# Editing a nanobody against Streptomyces PCP

The target is PCP from Streptomyces, possibly a single domain of it: MDTSTSTGDQELRAQVRDAVAQLLGTAPGEIPDDANLILLGLGSLEVMRLSSRWRRGGFPVDFDSLLSDPTVTGFSRALAEAKARSETTGGAA

The starting binder is a nanobody, numbered sequentially along its chain: QVQLQESGGGLVQAGGSLRLSCAASERDDSIKAVGWFRQGPGKEREFAAAINLFGGRTYYADSVKGRFTISRDNDKNTVYLQMNSLKPDDTAVYYCAARKSALVPTLGKPERYAYWGQGTQVTVSS

Every structure and effect on binding here is computed, and none is measured.

## Candidate 1: p.Ala102Leu

Incorporating p.Ala102Leu is predicted to reduce affinity. The binder's Ala102, in CDR3, makes a backbone-to-backbone hydrogen bond with the target's Leu24, but with leucine there the complex cannot be modelled reliably. Backbones this close may leave little room for a larger side chain. The starting design remains the incumbent.

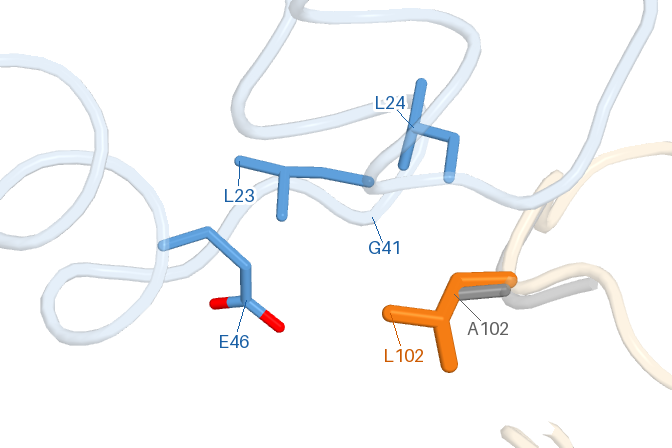
The p.Ala102Leu edit near target Leu23, Leu24, Gly41 and Glu46, with the old side chain gray, the new one orange and target residues blue. Only one of the repeated predictions is pictured each time, with dashes for its possible hydrogen bonds; a bond that most other predictions lack is treated as absent in the text.

## Candidate 2: p.Leu103Ser

p.Leu103Ser is likely a setback. Leu103 in CDR3 rests against the target's Leu40, whereas the serine version has no dependable placement. A small polar side chain probably cannot replace that hydrophobic contact, and leucine stays.

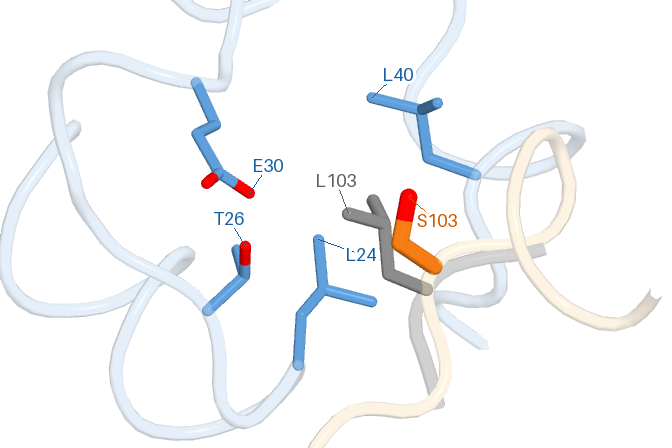
The p.Leu103Ser edit with target Leu24, Thr26, Glu30 and Leu40.

## Candidate 3: p.Asn52Leu

As far as binding PCP goes, p.Asn52Leu is predicted to be highly beneficial. Old and new side chains at this CDR2 position only graze the target's Gly41, so direct contact does not explain the gain.

The changes appear elsewhere: the binder's Lys32 now meets the target's Gly25, and its Phe54, already against target Glu46, adds Leu45 and Arg49. Leucine may help the loops settle against PCP. This candidate becomes the incumbent.

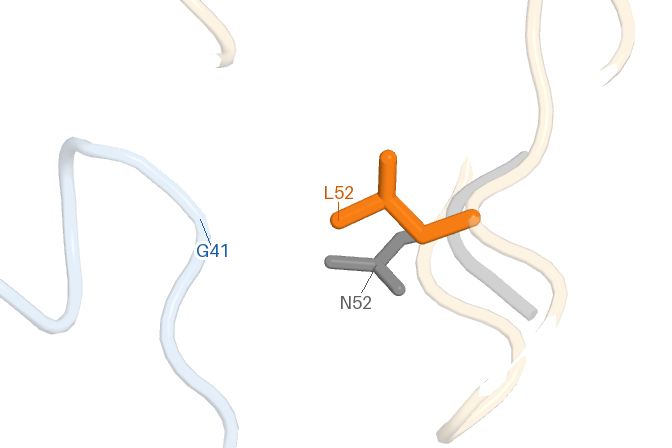
The p.Asn52Leu edit beside target Gly41.

## Candidate 4: p.Lys109Glu

If p.Lys109Glu is introduced, binding is expected to stay about the same. Neither lysine nor glutamate at this CDR3 position keeps up any contact with PCP, which probably explains why reversing the charge matters so little. The edit is not carried forward.

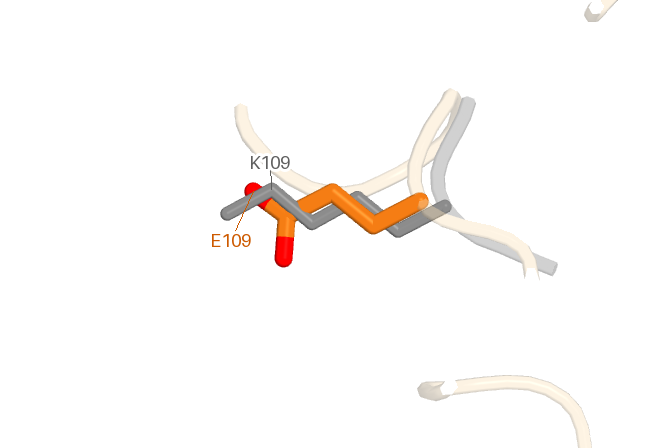
The p.Lys109Glu edit, with no target residue near enough to draw.

## Candidate 5: p.Phe54Leu/p.Arg112Lys

The p.Phe54Leu/p.Arg112Lys variant is predicted to lose affinity. In CDR2, Leu54 keeps the target's Leu45 and Glu46 but gives up Arg49. In CDR3, Lys112 fails to hold the salt bridge that arginine made with target Glu30, perhaps because it is shorter and has fewer ways to hydrogen bond.

The binder's Lys32 also leaves target Leu24 and Gly25, and its Leu103 leaves Glu30. Either edit could be responsible, and both are dropped.

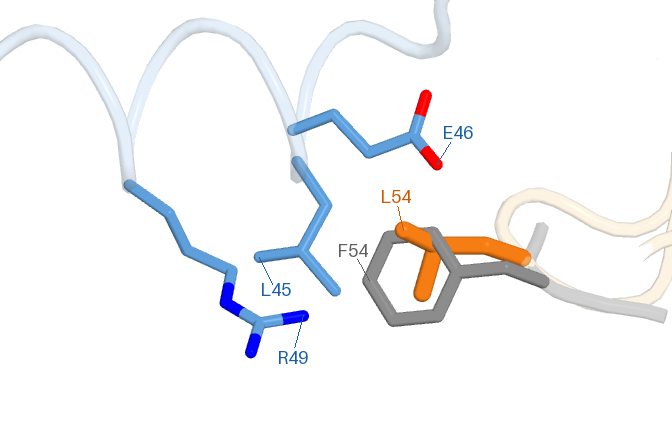
The p.Phe54Leu edit with target Leu45, Glu46 and Arg49.

## Candidate 6: p.Arg57Leu/p.Leu103Lys

Incorporating p.Arg57Leu/p.Leu103Lys is expected to reduce affinity sharply. In the incumbent, Arg57 of CDR2 lies against the target's Gly41 and hydrogen bonds to the backbone of Ile38, Gly41 and Leu42, while binder Leu103 touches target Glu30 and Leu40.

No trustworthy complex emerges for the variant. Leucine's side chain cannot donate hydrogen bonds, and lysine brings a charge to a partly greasy patch, so both are plausible culprits. Neither is kept.

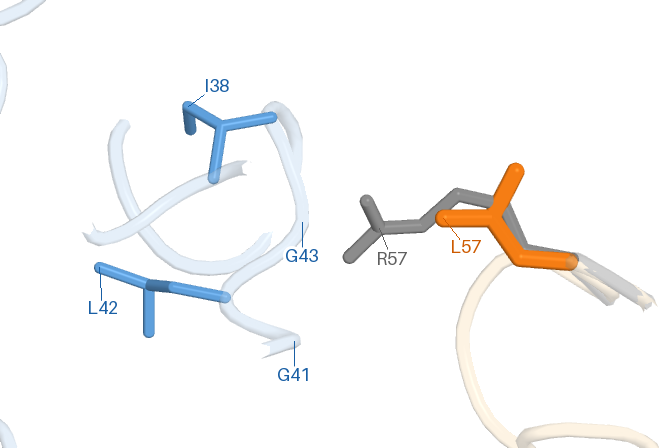
The p.Arg57Leu edit, overlaid on the earlier design's pose, with target Ile38, Gly41, Leu42 and Gly43.

## Candidate 7: p.Phe54Trp/p.Leu103Glu

p.Phe54Trp/p.Leu103Glu is likely a major setback. The incumbent sets Phe54 against the target's Leu45, Glu46 and Arg49, and Leu103 against Glu30 and Leu40, but the variant's position is uncertain. Tryptophan may be too bulky, and glutamate would put a negative charge beside the target's own Glu30. The effects cannot be separated, and the incumbent stands.

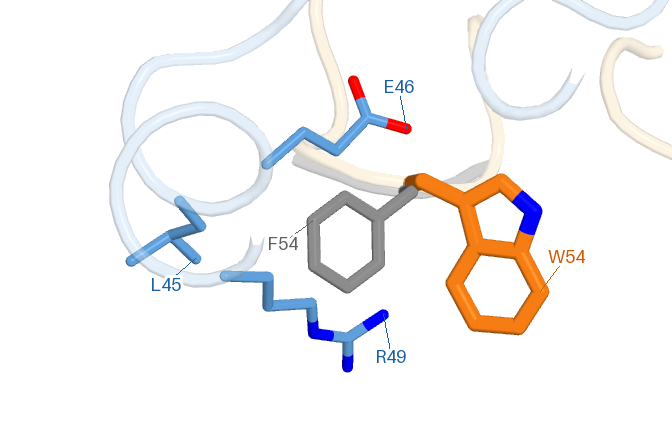
The p.Phe54Trp edit, overlaid on the earlier design's pose, with target Leu45, Glu46 and Arg49.

## Candidate 8: p.Arg112Asn

For binding to PCP, p.Arg112Asn is predicted to be very detrimental. Short, neutral asparagine cannot reproduce the salt bridge to the target's Glu30, and the model no longer settles on a binding mode. Together with lysine's failure to hold that bridge, this suggests that both reach and charge matter. Arg112 stays.

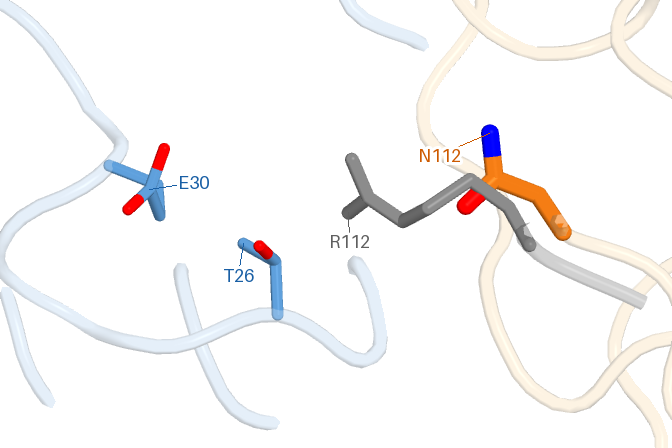
The p.Arg112Asn edit with target Thr26 and Glu30.

## Candidate 9: p.Arg57Val

If p.Arg57Val is introduced, modelled binding weakens greatly. Arginine's hydrogen bonds to the backbone of target Ile38, Gly41 and Leu42 disappear, and valine makes no lasting contact in their place. That backbone seems to call for a long hydrogen-bond donor, so valine is set aside.

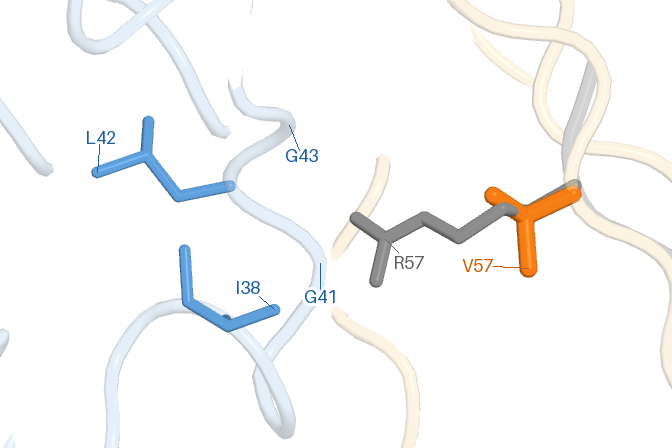
The p.Arg57Val edit with target Ile38, Gly41, Leu42 and Gly43.

## Candidate 10: p.Phe54Met/p.Ala102Glu

The p.Phe54Met/p.Ala102Glu variant is expected to lose much of its affinity. Methionine replaces the ring lying on target Leu45, Glu46 and Arg49, while glutamate replaces the alanine that nestles against target Leu24 and bonds to its backbone.

The resulting model is too uncertain to read contacts from. Crowding at position 102 would fit the earlier leucine result, though methionine may contribute. Both edits are discarded.

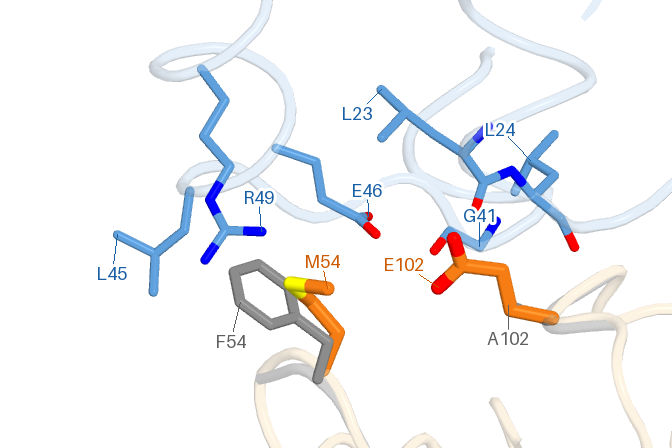
The p.Phe54Met/p.Ala102Glu edits, overlaid on the earlier design's pose, with target Leu23, Leu24, Gly41, Leu45, Glu46 and Arg49.

## Candidate 11: p.Leu52Asp

Incorporating p.Leu52Asp is predicted to cut affinity steeply. Leu52 only brushes the target's Gly41, yet with aspartate the nanobody cannot be placed convincingly. So light a contact hardly explains the loss. Since leucine also outperforms asparagine, this spot may prefer a nonpolar side chain, and Leu52 is retained.

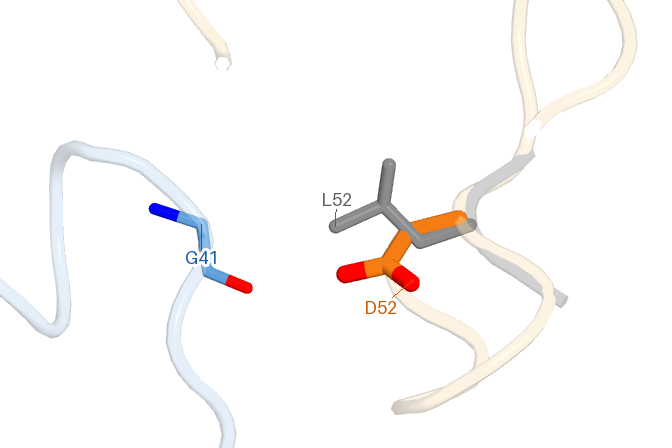
The p.Leu52Asp edit, overlaid on the earlier design's pose, beside target Gly41.

## Candidate 12: p.Arg57Gln

p.Arg57Gln is likely a large step backward. Glutamine can donate hydrogen bonds, but it keeps none of arginine's links to target Ile38, Gly41 and Leu42 and finds no stable alternative. Polarity alone appears insufficient without arginine's length and charged tip. The incumbent holds.

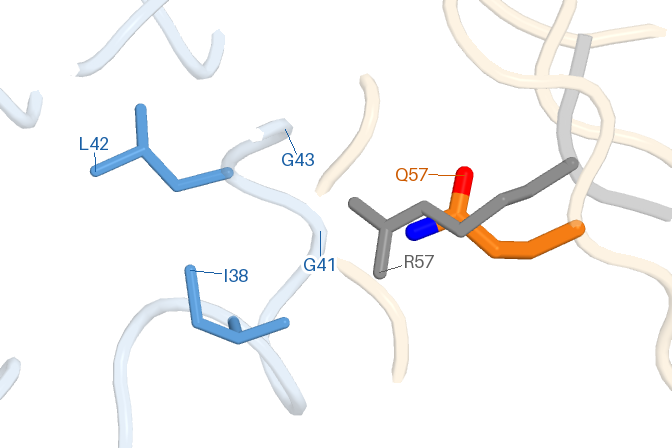
The p.Arg57Gln edit with target Ile38, Gly41, Leu42 and Gly43.

## Candidate 13: p.Lys32Thr/p.Leu103Arg

Where binding is concerned, p.Lys32Thr/p.Leu103Arg is computed to be strongly detrimental. Lys32 in CDR1 lies along the target's Leu24 and Gly25, and Leu103 along Glu30 and Leu40, but the variant yields no credible arrangement.

Threonine may be too short, and arginine, although it could in principle pair with Glu30, may suit Leu40 poorly. Neither edit can be singled out, and neither is kept.

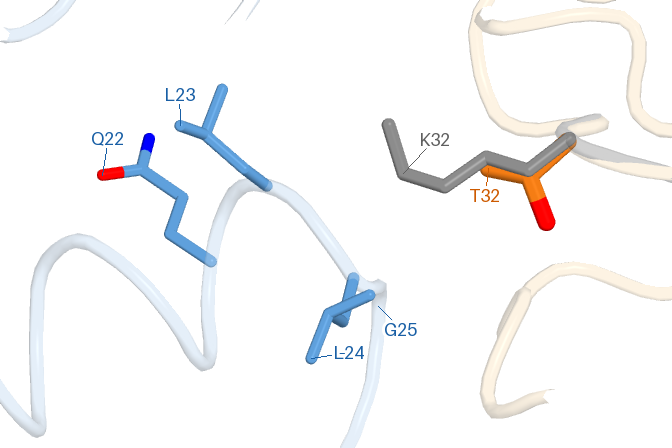
The p.Lys32Thr edit, overlaid on the earlier design's pose, with target Gln22, Leu23, Leu24 and Gly25.

## Candidate 14: p.Lys32Asn/p.Val104Leu

If p.Lys32Asn/p.Val104Leu is introduced, binding is predicted to weaken severely. Besides shortening the side chain next to target Leu24 and Gly25, this enlarges Val104 in CDR3, which touches the target's Leu40 and shares a backbone hydrogen bond with it.

The variant's docking is unresolved. Leucine might disturb that close pairing, but the change at 32 could matter too. The incumbent is unchanged.

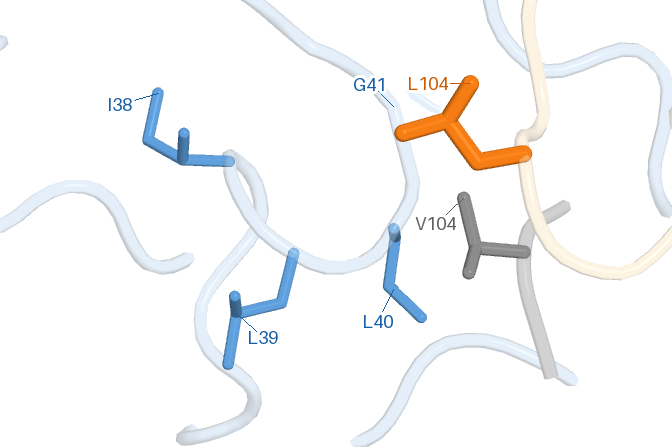
The p.Val104Leu edit with target Ile38, Leu39, Leu40 and Gly41.

## Candidate 15: p.Phe54Val/p.Leu103Phe

The p.Phe54Val/p.Leu103Phe variant is predicted to gain substantial affinity. Phe103 keeps leucine's contacts with the target's Glu30 and Leu40 and adds Thr26. Meanwhile, Val54 lets go of target Leu45, Glu46 and Arg49, and binder Lys32 loses target Leu24.

A broad aromatic ring may cover the patch around Leu40 better, and the old contacts at 54 are apparently dispensable in this setting. Still, the gain belongs to the pair, which is carried into the new incumbent alongside Leu52.

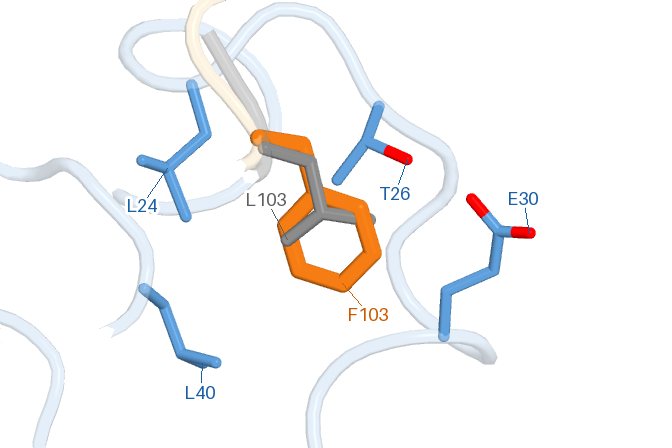
The p.Leu103Phe edit with target Leu24, Thr26, Glu30 and Leu40.

## Candidate 16: p.Leu52Asn/p.Phe103Leu

Incorporating p.Leu52Asn/p.Phe103Leu is expected to lower affinity considerably. Leu103 still reaches target Thr26, Glu30 and Leu40, so touching Thr26 is not unique to phenylalanine. Asn52 forms a hydrogen bond to the backbone of target Gly41, which leucine merely skimmed, and binder Val104 picks up target Leu39.

However, the binder's Arg57 loses its hold on Gly41 and Leu42. Asparagine may compete with it for the same stretch of backbone, although the loss of the ring at 103 could also count. Both reversions are dropped.

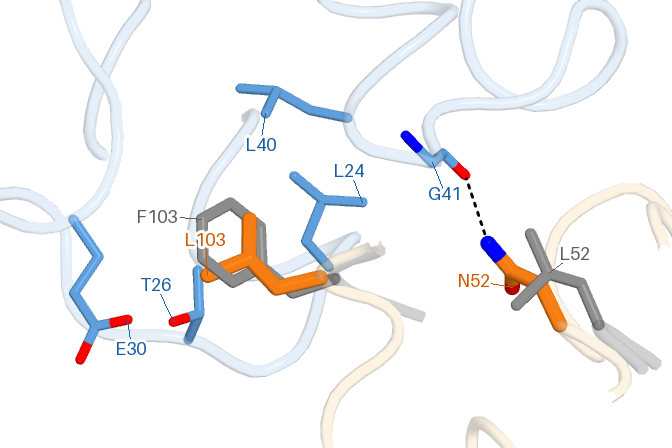
The p.Leu52Asn/p.Phe103Leu edits with target Leu24, Thr26, Glu30, Leu40 and Gly41.

## Candidate 17: p.Phe103Tyr

p.Phe103Tyr is likely a wash. Tyrosine preserves the ring's contacts with target Thr26, Glu30 and Leu40 and adds a hydrogen bond to the Glu30 backbone. That bond may only repay the cost of taking the hydroxyl out of water. Either ring seems to serve, and the incumbent keeps phenylalanine.

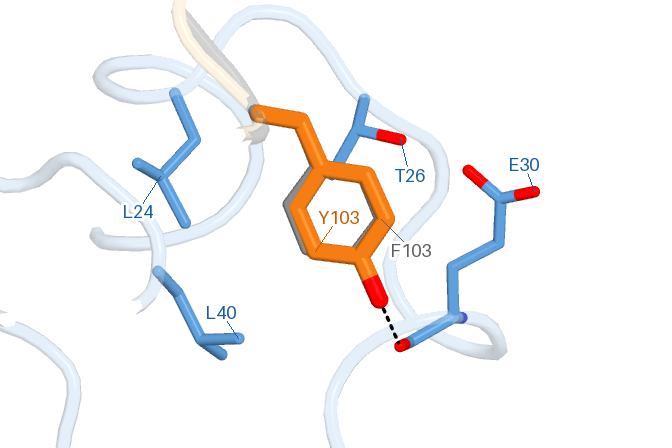
The p.Phe103Tyr edit with target Leu24, Thr26, Glu30 and Leu40.

## Candidate 18: p.Arg57Lys/p.Phe103Leu

As for binding PCP, p.Arg57Lys/p.Phe103Leu is predicted to be highly detrimental. Lys57 keeps the positive charge but has no persistent contact where arginine bonded to target Ile38, Gly41 and Leu42. Leu103 retains target Glu30 and Leu40 but not Thr26, and binder Ser101 no longer rests against target Gly25.

The blame may be shared, though the lost bonds fit a need for arginine's broad guanidinium group. Neither edit is adopted.

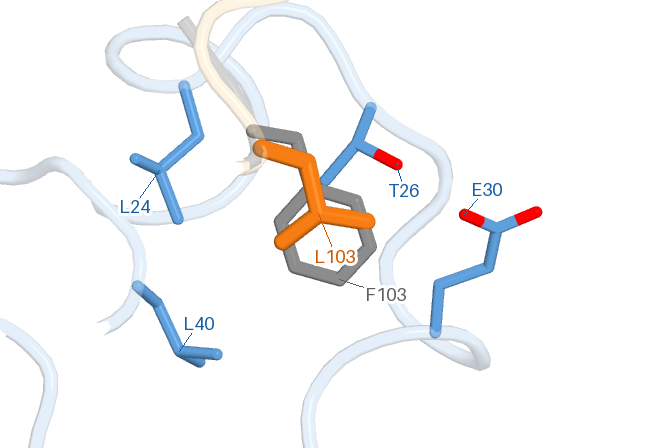
The p.Phe103Leu edit with target Leu24, Thr26, Glu30 and Leu40.

## Candidate 19: p.Pro105Val

If p.Pro105Val is introduced, binding is expected to weaken markedly. Pro105 in CDR3 sits against the target's Leu40, which valine only grazes. Over in CDR2, Arg57 also loses its snug fit against target Gly41 and its hydrogen bond to Leu42. Proline's rigid ring may hold CDR3 in a shape that supports the wider interface, and it stays.

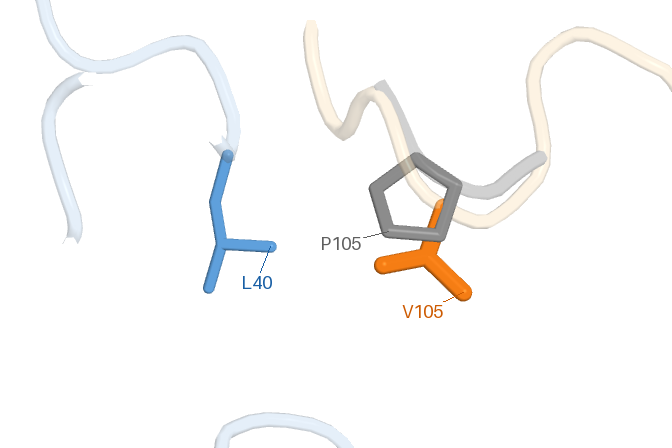
The p.Pro105Val edit beside target Leu40.

## The final design

The best design is candidate 15, which carries p.Asn52Leu/p.Phe54Val/p.Leu103Phe. It is predicted to bind far better than the starting nanobody, and its interface is modelled with confidence.

Its sequence is: QVQLQESGGGLVQAGGSLRLSCAASERDDSIKAVGWFRQGPGKEREFAAAILLVGGRTYYADSVKGRFTISRDNDKNTVYLQMNSLKPDDTAVYYCAARKSAFVPTLGKPERYAYWGQGTQVTVSS

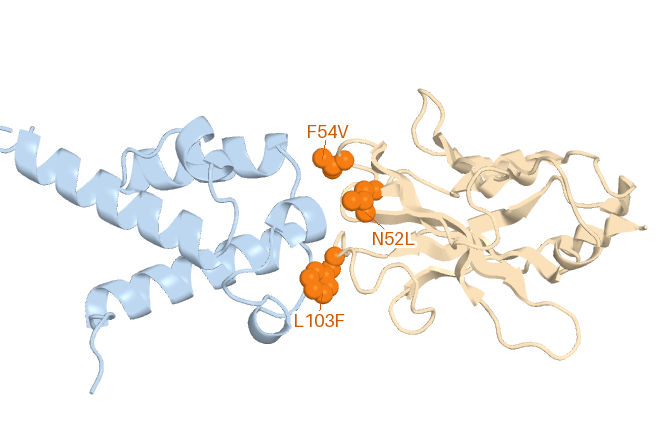
The whole final complex, with the target pale blue, the binder pale orange and the side chains that differ from the start as orange spheres.

## What PCP wants from a binder

The predictions favor a CDR3 that pairs with the target's backbone and covers its Leu40. The binder's Ser101 hydrogen bonds to the backbone of target Leu24 and Gly25, while Ala102 and Val104 bond backbone to backbone with Leu24 and Leu40, respectively. Position 102 does best small, and valine is the safer choice at 104. An aromatic ring at 103, phenylalanine or tyrosine, spans target Thr26, Glu30 and Leu40, and Pro105 completes the cover of Leu40.

They also favor arginine at binder position 57, for the backbone of target Ile38, Gly41 and Leu42, and at 112, for the salt bridge to Glu30. Leucine is preferred at 52 despite its faint contact. Valine suffices at 54 alongside Phe103, and position 109 tolerates a charge reversal.

The changes to avoid are replacing either arginine or Pro105, enlarging Ala102, and putting asparagine or aspartate at 52 or serine at 103. Charged residues at 103 and substitutes for Lys32 also fare poorly in the predictions, though they were only tried alongside other edits.